# Stepwise mutation of an antibody Fv against a DUF739 domain-containing protein

The target is a DUF739 domain-containing protein from *Pseudoramibacter* sp.

Target sequence: MIDTDSLHKMMADRHYDDAKMAQKLGLSAEEFAHRMEIGIFGSDEIETMIKELDIQNPEAIFFSQN

Starting Fv, numbered sequentially along each chain: VH: QVQLQESGPGLVKPSETLSLTCTVSGGSINLMLYDYGWIRQPPGKGLEWIGSIGYGEITNYNPSLKSRVTISVDTSKNQFSLKMNSMTAADTAVYYCARINWILVGPYSTSITEFAKYWGQGTLVTVSS VL: QSALTQPPSVSGAPGQRVAISCTGSSALIGEDSAVHWYQQLPRTAPKLLIYGNDNRPSGVPDRFSGSQSGTSASLVITGLQPEDEADYFCQSYDSSTGELVFGTGTKVTVL

This is the structural model for those sequences.
Amino acid sequence: MIDTDSLHKMMADRHYDDAKMAQKLGLSAEEFAHRMEIGIFGSDEIETMIKELDIQNPEAIFFSQN
Amino acid sequence: QVQLQESGPGLVKPSETLSLTCTVSGGSINLMLYDYGWIRQPPGKGLEWIGSIGYGEITNYNPSLKSRVTISVDTSKNQFSLKMNSMTAADTAVYYCARINWILVGPYSTSITEFAKYWGQGTLVTVSS
Amino acid sequence: QSALTQPPSVSGAPGQRVAISCTGSSALIGEDSAVHWYQQLPRTAPKLLIYGNDNRPSGVPDRFSGSQSGTSASLVITGLQPEDEADYFCQSYDSSTGELVFGTGTKVTVL
Repeated sequence: MIDTDSLHKMMADRHYDDAKMAQKLGLSAEEFAHRMEIGIFGSDEIETMIKELDIQNPEAIFFSQN
Repeated sequence: QVQLQESGPGLVKPSETLSLTCTVSGGSINLMLYDYGWIRQPPGKGLEWIGSIGYGEITNYNPSLKSRVTISVDTSKNQFSLKMNSMTAADTAVYYCARINWILVGPYSTSITEFAKYWGQGTLVTVSS
Repeated sequence: QSALTQPPSVSGAPGQRVAISCTGSSALIGEDSAVHWYQQLPRTAPKLLIYGNDNRPSGVPDRFSGSQSGTSASLVITGLQPEDEADYFCQSYDSSTGELVFGTGTKVTVL
């Protein structure tokens, strides 16, 4: 389960809106919105976001225990 | 680009233990994002998944092999390994290591599917008396 | 026990279309699962050709396409070329057991 609030904050800090991130992930805007809604991304999608957002503690974002 | 390379003995005696190592280069082993698995192919036959190791070092094994297979990881060496006990002639095969991706399936589901995106070149293991 | 069945062989002339079927149980091929395809050229490792039913990785020609309907999946090769002569395997994932399940394999021969 991902921490979507923290992910959105990191995106805003790096000037990514949902459309720009969706494009980087090779997703439509609808597909990206669904990923955020259910809190699950694929392995390459997570790897791309870690790189693009320079995420320092990715386990806390993408594998949140609650 | 991530690359995988199998290493280990090409000849194993019946009843002995096979030990193979896969060295990952061009990237680090990341069990948070990927599973790392072993797949084998007897000469002239199809592909058989042996097992995989993933998040939290949790392993999944082919039920027909589970009693004699152990997969482990050594992140300090950027390697993962296969140990298979009690080898027989039926275990003669090319052994591949692979890095396994997951993606989402279905419009209503949180279910995932998995596939092997990167493969090693394979190593032939012959079991001979 | 689940299995994925493919025809043992298919053939076609250069430029023609061939299709390879992959059939299995509803646990392996259905709405909550997807089929992946691998090409294995002679004496080489398998290479991912199609994933998630119909996605091509970078570098795979668009003459390769995949689809899934019901408990069946299909790989189609259009504009068949001599270098397409290889073995092709479908694969599914059983999310309830964590198992990767490979199909029986299909040899494609270019006449």

All structures here are modeled, and every effect on binding is a prediction drawn from them rather than a measurement.

## Step 1. Heavy Y108R

Heavy Y108, in CDR-H3, has no persistent contact with the target. With Y108R the Fv is a better predicted binder than the starting design and becomes the current lead. The arginine only grazes target H34, while the backbone of neighboring heavy S109 gains a hydrogen bond to that histidine. The benefit may come from a shift in the loop, or from added positive charge near an acidic target surface.

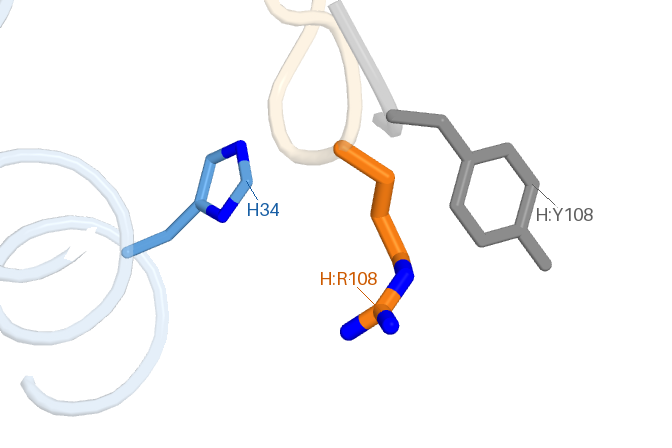
Heavy Y108R near target H34, with the earlier binder superposed on the new pose, the old side chain gray, the new one orange and the target residue blue. Here and below, any dashes link polar atoms that lie close in one sampled model; the text follows the consensus of the predictions, so the two can differ.

## Step 2. Heavy L33F

L33F places an aromatic ring in heavy CDR-H1, where the leucine rests against target I46 and E47. The variant is expected to be a weaker binder than the current lead and is set aside. The phenylalanine keeps those contacts, reaches target I50 and forms a backbone hydrogen bond to target S43, which heavy N101 now also touches. These additions do not explain the decline, though the rigid ring may fit the helix less comfortably than leucine.

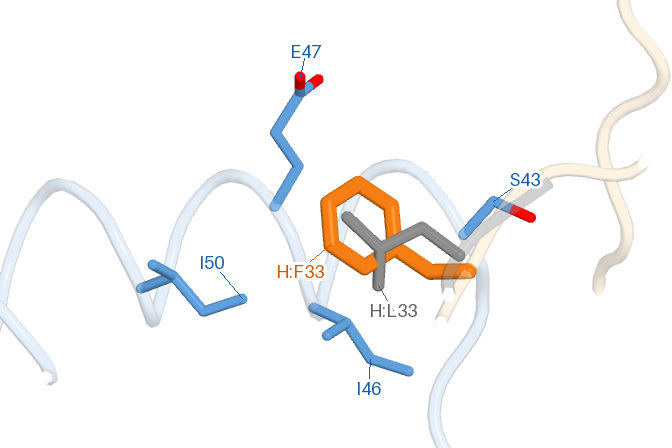
Heavy L33F with target S43, I46, E47 and I50.

## Step 3. Heavy Y34L

Heavy Y34, also in CDR-H1, lies against target S43 and E47 and hydrogen-bonds to target D44 and E47. Y34L gives a far poorer predicted binder and is not kept. The variant cannot be placed reliably on the target, so its contacts are unknown. Leucine has neither the ring nor the hydroxyl of tyrosine, and this acidic patch probably depends on that combination of packing and hydrogen bonding.

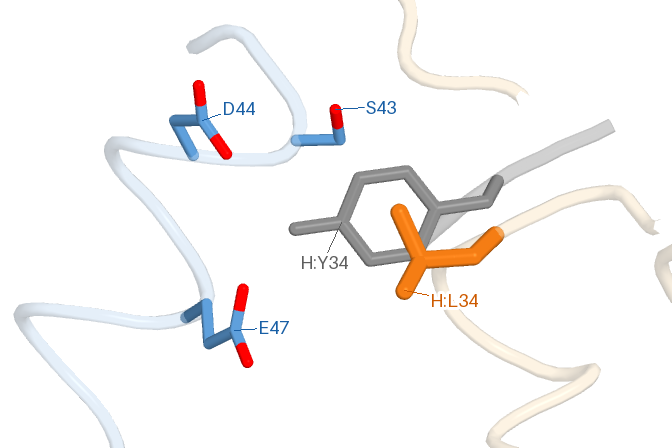
Heavy Y34L with target S43, D44 and E47.

## Step 4. Heavy Y55R

In CDR-H2, heavy Y55R replaces a tyrosine that hydrogen-bonds to target E59 and packs against target E59 and F63. The result is expected to be a stronger binder and becomes the current lead. The arginine retains only the packing on F63, so direct contacts do not account for the gain. No salt bridge to E59 appears in this model, but longer-range attraction to the acidic target may contribute.

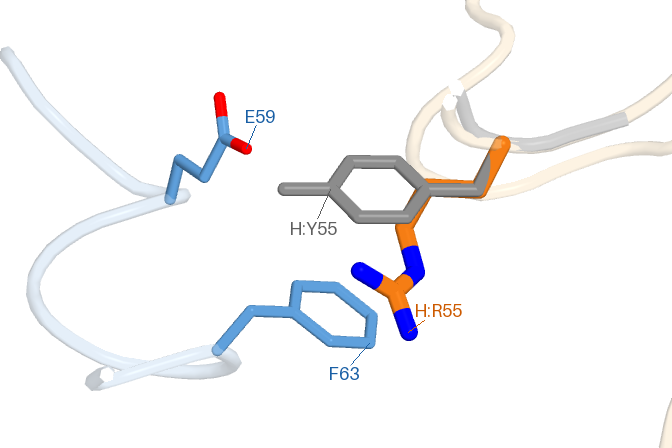
Heavy Y55R beside target E59 and F63.

## Step 5. Heavy M32L and P107N

This step combines heavy M32L in CDR-H1 with heavy P107N in CDR-H3. The methionine sits against target P58, E59 and F63, and the proline just brushes target E31 and H34. Together the mutations yield a better predicted binder, and both enter the current lead.

Heavy L32 keeps the methionine's partners, while heavy N107 packs against E31 and H34 and hydrogen-bonds to H34 through its backbone. Removing the proline ring may let the loop settle closer to this helix, although the pairing prevents crediting either mutation alone.

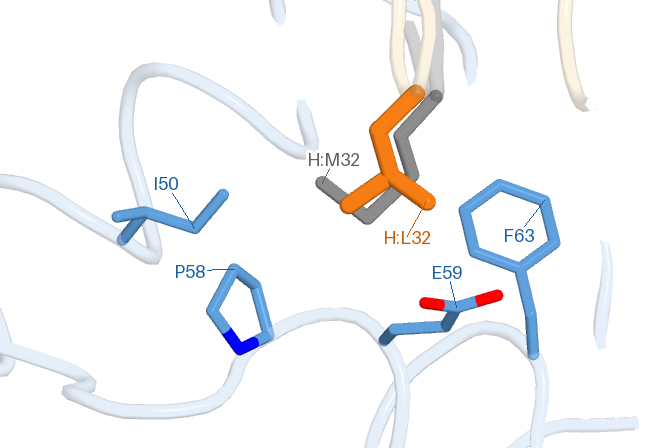
Heavy M32L among target I50, P58, E59 and F63.

## Step 6. Heavy L33E and S109G

Heavy L33E changes the leucine lying on target I46 and E47, and heavy S109G changes a CDR-H3 serine now in light contact with target H34 and I38. This pair is expected to be a much weaker binder and is discarded.

The glutamate packs against target I46, E47 and I50 and makes a backbone hydrogen bond to target S43, but it brings negative charge close to E47. Heavy Y34 loses its packing and hydrogen bond with E47. The glycine backbone bonds to target H34, while heavy N107 loses its own bond there. Charge repulsion is a plausible cause, and added loop flexibility may share the blame.

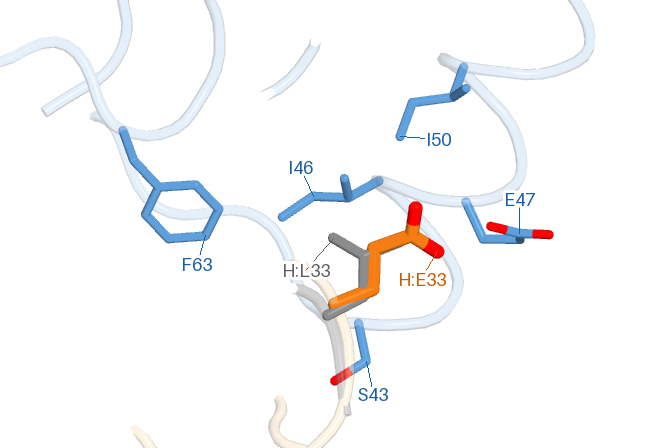
Heavy L33E with target S43, I46, E47, I50 and F63.

## Step 7. Heavy S109L

S109L enlarges the same heavy-chain serine, which only skims target H34 and I38. The Fv is a poorer predicted binder, so serine stays. The leucine packs against H34, and the backbones of heavy L109 and R108 both hydrogen-bond to it. Heavy N107, however, loses its bond to H34 and its packing on target E31 and H34. The larger side chain appears to displace a more favorable arrangement of the loop.

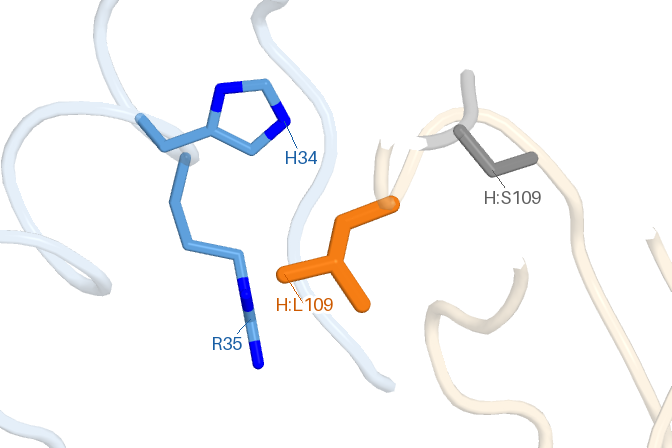
Heavy S109L near target H34 and R35.

## Step 8. Heavy L32W

Heavy L32 occupies the patch formed by target P58, E59 and F63. With L32W the design is expected to be a far weaker binder, and the current lead stands. The tryptophan keeps P58 and F63 but exchanges E59 for target I50, and heavy L33 picks up contact with target S43. The indole is probably too bulky to sit in this patch as leucine does.

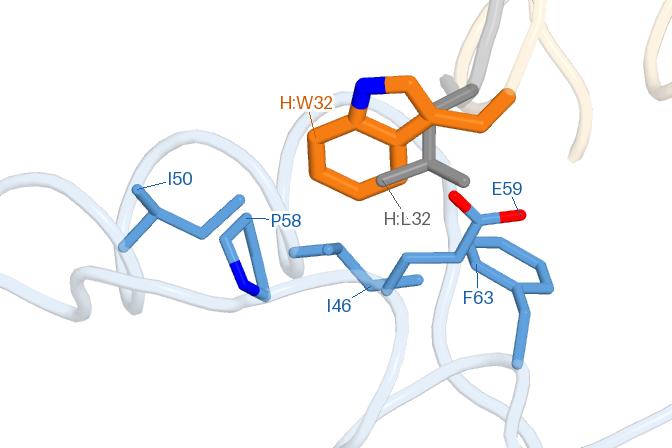
Heavy L32W among target I46, I50, P58, E59 and F63.

## Step 9. Heavy R55V and N107Y

Heavy R55V replaces the arginine resting on target F63, and heavy N107Y replaces the asparagine that engages target E31 and H34. The combination is a poorer predicted binder and is dropped. The valine makes no lasting target contact, and heavy L32 loses target P58. The tyrosine preserves the asparagine's contacts and extends to target E30, while heavy L33 and N101 gain contacts with target S43. Lost packing and positive charge around position 55 may outweigh these gains, but the tyrosine could also carry a cost.

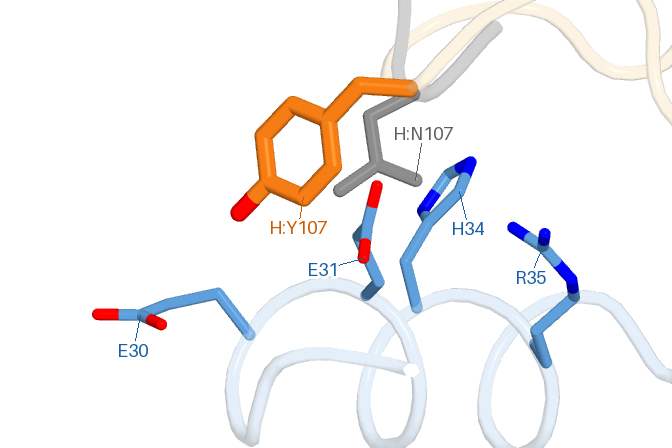
Heavy N107Y with target E30, E31, H34 and R35.

## Step 10. Heavy L32M and T110K

Heavy L32M restores methionine where leucine meets target P58, E59 and F63, and heavy T110K alters a CDR-H3 threonine lying against target I38. Predicted binding is essentially unchanged, and neither mutation is adopted. Each new side chain keeps the partners of the old one. Unless opposing effects cancel, methionine and leucine serve similarly at position 32, and the aliphatic stem of lysine can stand in for threonine.

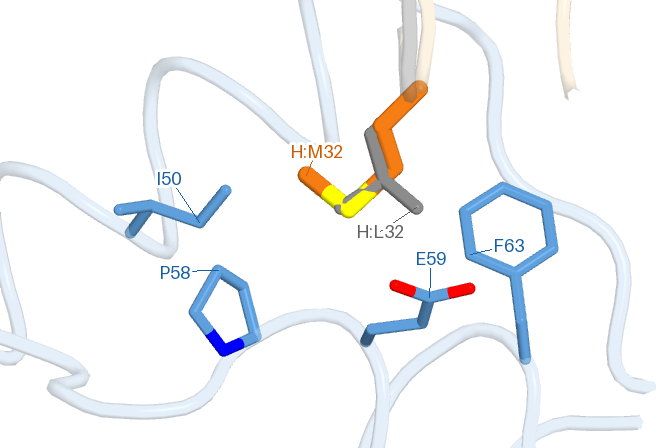
Heavy L32M among target I50, P58, E59 and F63.

## Step 11. Heavy W102R and I103H

Heavy W102R and I103H change adjacent CDR-H3 residues. The tryptophan covers target G42, S43 and F63, and its backbone hydrogen-bonds with S43; the isoleucine lightly touches G42. The variant is a comparable predicted binder, leaving the current lead in place.

The arginine loses the ring's packing but keeps the backbone bonds, and the histidine grazes target R35, G42 and E45. Heavy L33 and N101 gain contacts with target S43, and heavy I112 packs against target I40. The backbone bonds may matter more than the ring, or the new contacts and charge may compensate for its loss.

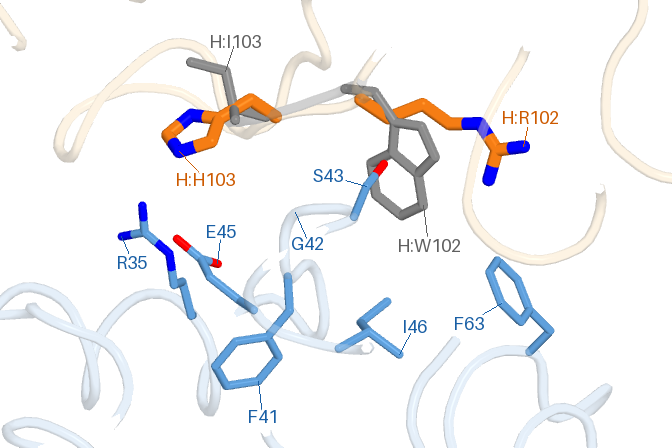
Heavy W102R and I103H with target R35, G42, S43, E45 and F63.

## Step 12. Heavy F115Y

F115Y adds a hydroxyl to a heavy CDR-H3 phenylalanine that has no stable contact with the target. The Fv is expected to be neither a stronger nor a weaker binder, and phenylalanine is retained. The tyrosine also stays clear of the target, which likely explains the lack of effect.

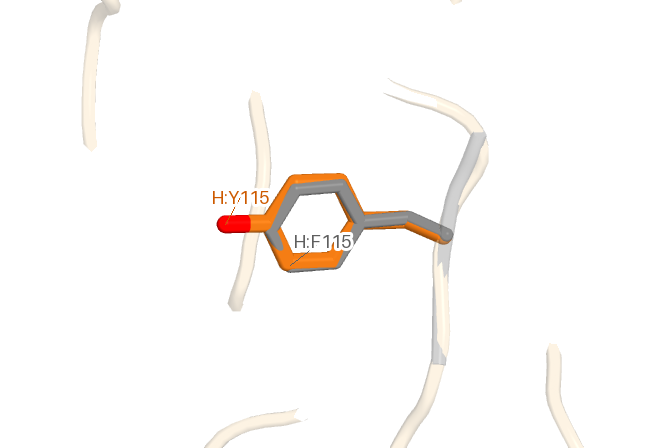
Heavy F115Y, with no target residue near enough to be shown.

## Step 13. Heavy N101Q and N107D

Heavy N101Q lengthens a CDR-H3 residue that hydrogen-bonds to target D44, while heavy N107D puts an acid where asparagine packs against target E31 and H34. Expected binding stays about level, and the pair is not carried forward. The glutamine still bonds to D44, suggesting that either amide can serve. The aspartate keeps the backbone bond to H34 but loses the packing and sits near the like charge of E31. Any penalty seems small or is offset, perhaps by a new backbone bond from heavy L33 to target S43.

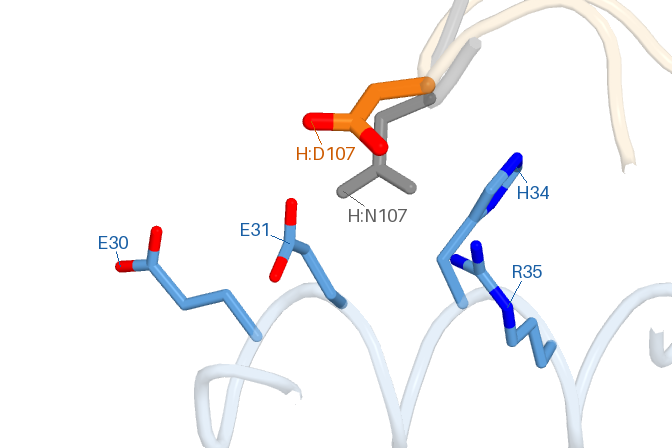
Heavy N107D with target E30, E31, H34 and R35.

## Step 14. Heavy N101D and N107P

Heavy N101D and N107P act on the same asparagines, the first bonded to target D44 and the second lying on target E31 and H34. This variant is a much poorer predicted binder and is rejected. The aspartate loses the hydrogen bond and faces D44 with a like charge, while the proline retains only slight contact with H34. Exchanging a hydrogen-bond donor for an acid is probably costly, as is loosening the loop's contact with the helix, but their shares cannot be separated.

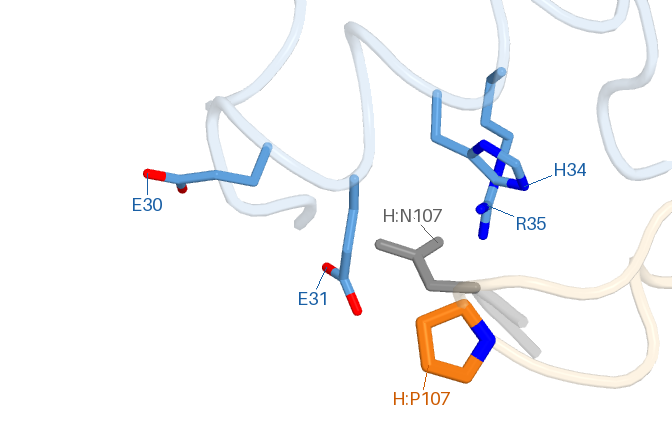
Heavy N107P with target E30, E31, H34 and R35.

## Step 15. Heavy L33S

Heavy L33S substitutes a small polar residue for the leucine on target I46 and E47. The design is expected to be a weaker binder, so leucine remains. The serine touches and hydrogen-bonds to E47 and makes a backbone bond to target S43, but no longer reaches I46.

Elsewhere, heavy N30 gains a hydrogen bond to E47 as heavy Y34 loses one, heavy R55 forms a salt bridge with target E59, and heavy N107 loses its packing on target E31. The new polar contacts apparently fail to make up for the lost hydrophobic packing and tyrosine bond.

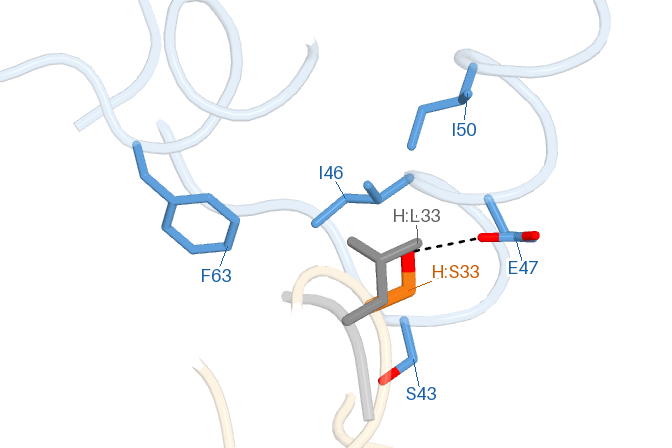
Heavy L33S with target S43, I46, E47, I50 and F63.

## Step 16. Heavy I112T

Heavy I112, in CDR-H3, makes only marginal contact with target I40. I112T produces a similar predicted binder, and the current lead is unchanged. The threonine touches I40 just as lightly, suggesting that this peripheral position contributes little with either side chain.

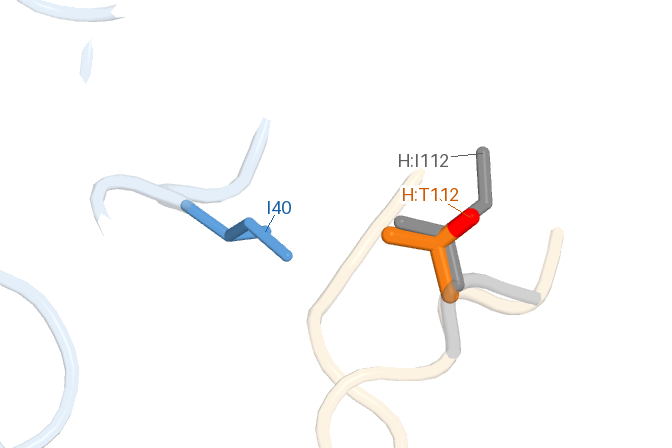
Heavy I112T beside target I40.

## Step 17. Heavy L32F

Heavy L32F introduces a phenyl ring where leucine contacts target P58, E59 and F63. A poorer predicted binder results, and the mutation is not kept. The phenylalanine packs only against E59, giving up the nonpolar partners P58 and F63. As with tryptophan, a rigid aromatic ring seems to fit this patch less well than an aliphatic chain.

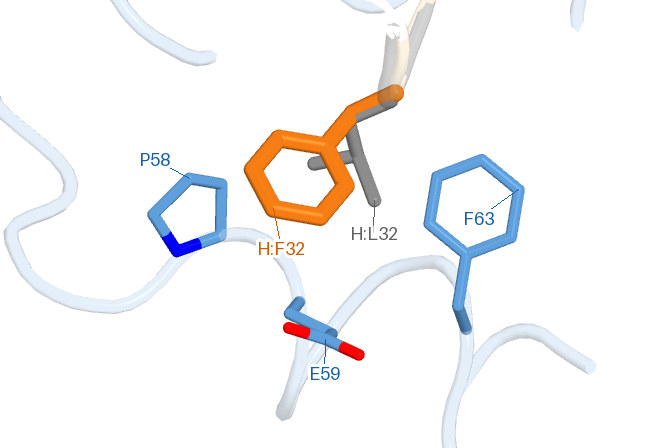
Heavy L32F with target P58, E59 and F63.

## Step 18. Heavy L33W

Heavy L33W puts tryptophan in place of the leucine that meets target I46 and E47. The variant is expected to be a weaker binder than the current lead and is set aside. The tryptophan spreads over target S43, I46, E47, I50 and P58, with a backbone hydrogen bond to S43. Meanwhile heavy L32 loses P58, and heavy W102 loses its packing on S43. The large ring appears to gain contact at its neighbors' expense.

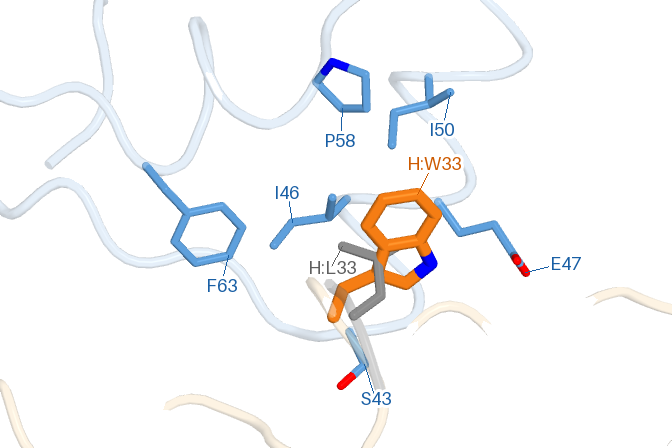
Heavy L33W with target S43, I46, E47, I50, P58 and F63.

## The final design and what the predictions favor

The best design overall is the lead from step 5, carrying heavy M32L, Y55R, P107N and Y108R with an unchanged light chain. It is a far better predicted binder than the starting Fv, and its interface is modeled with confidence.

Final Fv: VH: QVQLQESGPGLVKPSETLSLTCTVSGGSINLLLYDYGWIRQPPGKGLEWIGSIGRGEITNYNPSLKSRVTISVDTSKNQFSLKMNSMTAADTAVYYCARINWILVGNRSTSITEFAKYWGQGTLVTVSS VL: QSALTQPPSVSGAPGQRVAISCTGSSALIGEDSAVHWYQQLPRTAPKLLIYGNDNRPSGVPDRFSGSQSGTSASLVITGLQPEDEADYFCQSYDSSTGELVFGTGTKVTVL

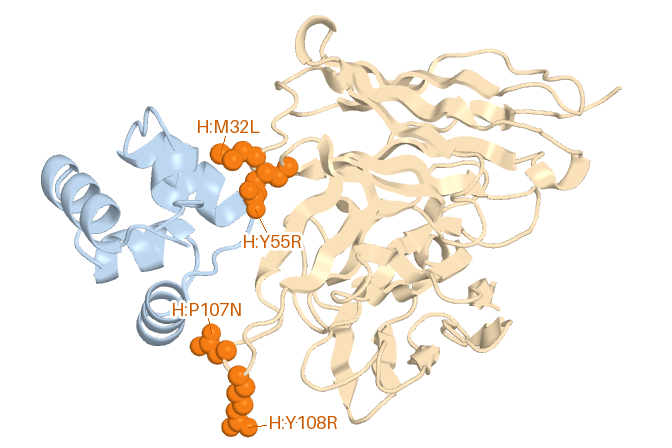
The whole final complex, with the target pale blue, the binder pale orange and the side chains that differ from the start as orange spheres.

The heavy chain carries the modeled interface. Around target D44 and E47, the predictions favor hydrogen-bond donors: tyrosine at heavy 34 and an amide at heavy 101. Heavy K117 adds a salt bridge to D44, and heavy L104 packs against target R35, I38 and I40, although neither position is varied. Heavy 102 holds target S43 through its backbone, as either tryptophan or arginine.

The nonpolar patches favor medium-sized aliphatic residues: leucine or methionine at heavy 32, against target P58 and F63, and leucine at heavy 33, against target I46. Arginine is preferred to tyrosine at heavy 55 and 108. Near target H34, the favored loop has asparagine at heavy 107 and serine at heavy 109, though the evidence for 107 comes only from paired mutations.

The predictions argue against aromatic rings at heavy 32 or 33, serine at heavy 33, and leucine at heavy 34 or 109. Acids at heavy 33 or 101, facing target E47 and D44, are probably also best avoided. On this target, side chains that fit their site and preserve their neighbors' contacts tend to be favored over those that simply touch more of the surface.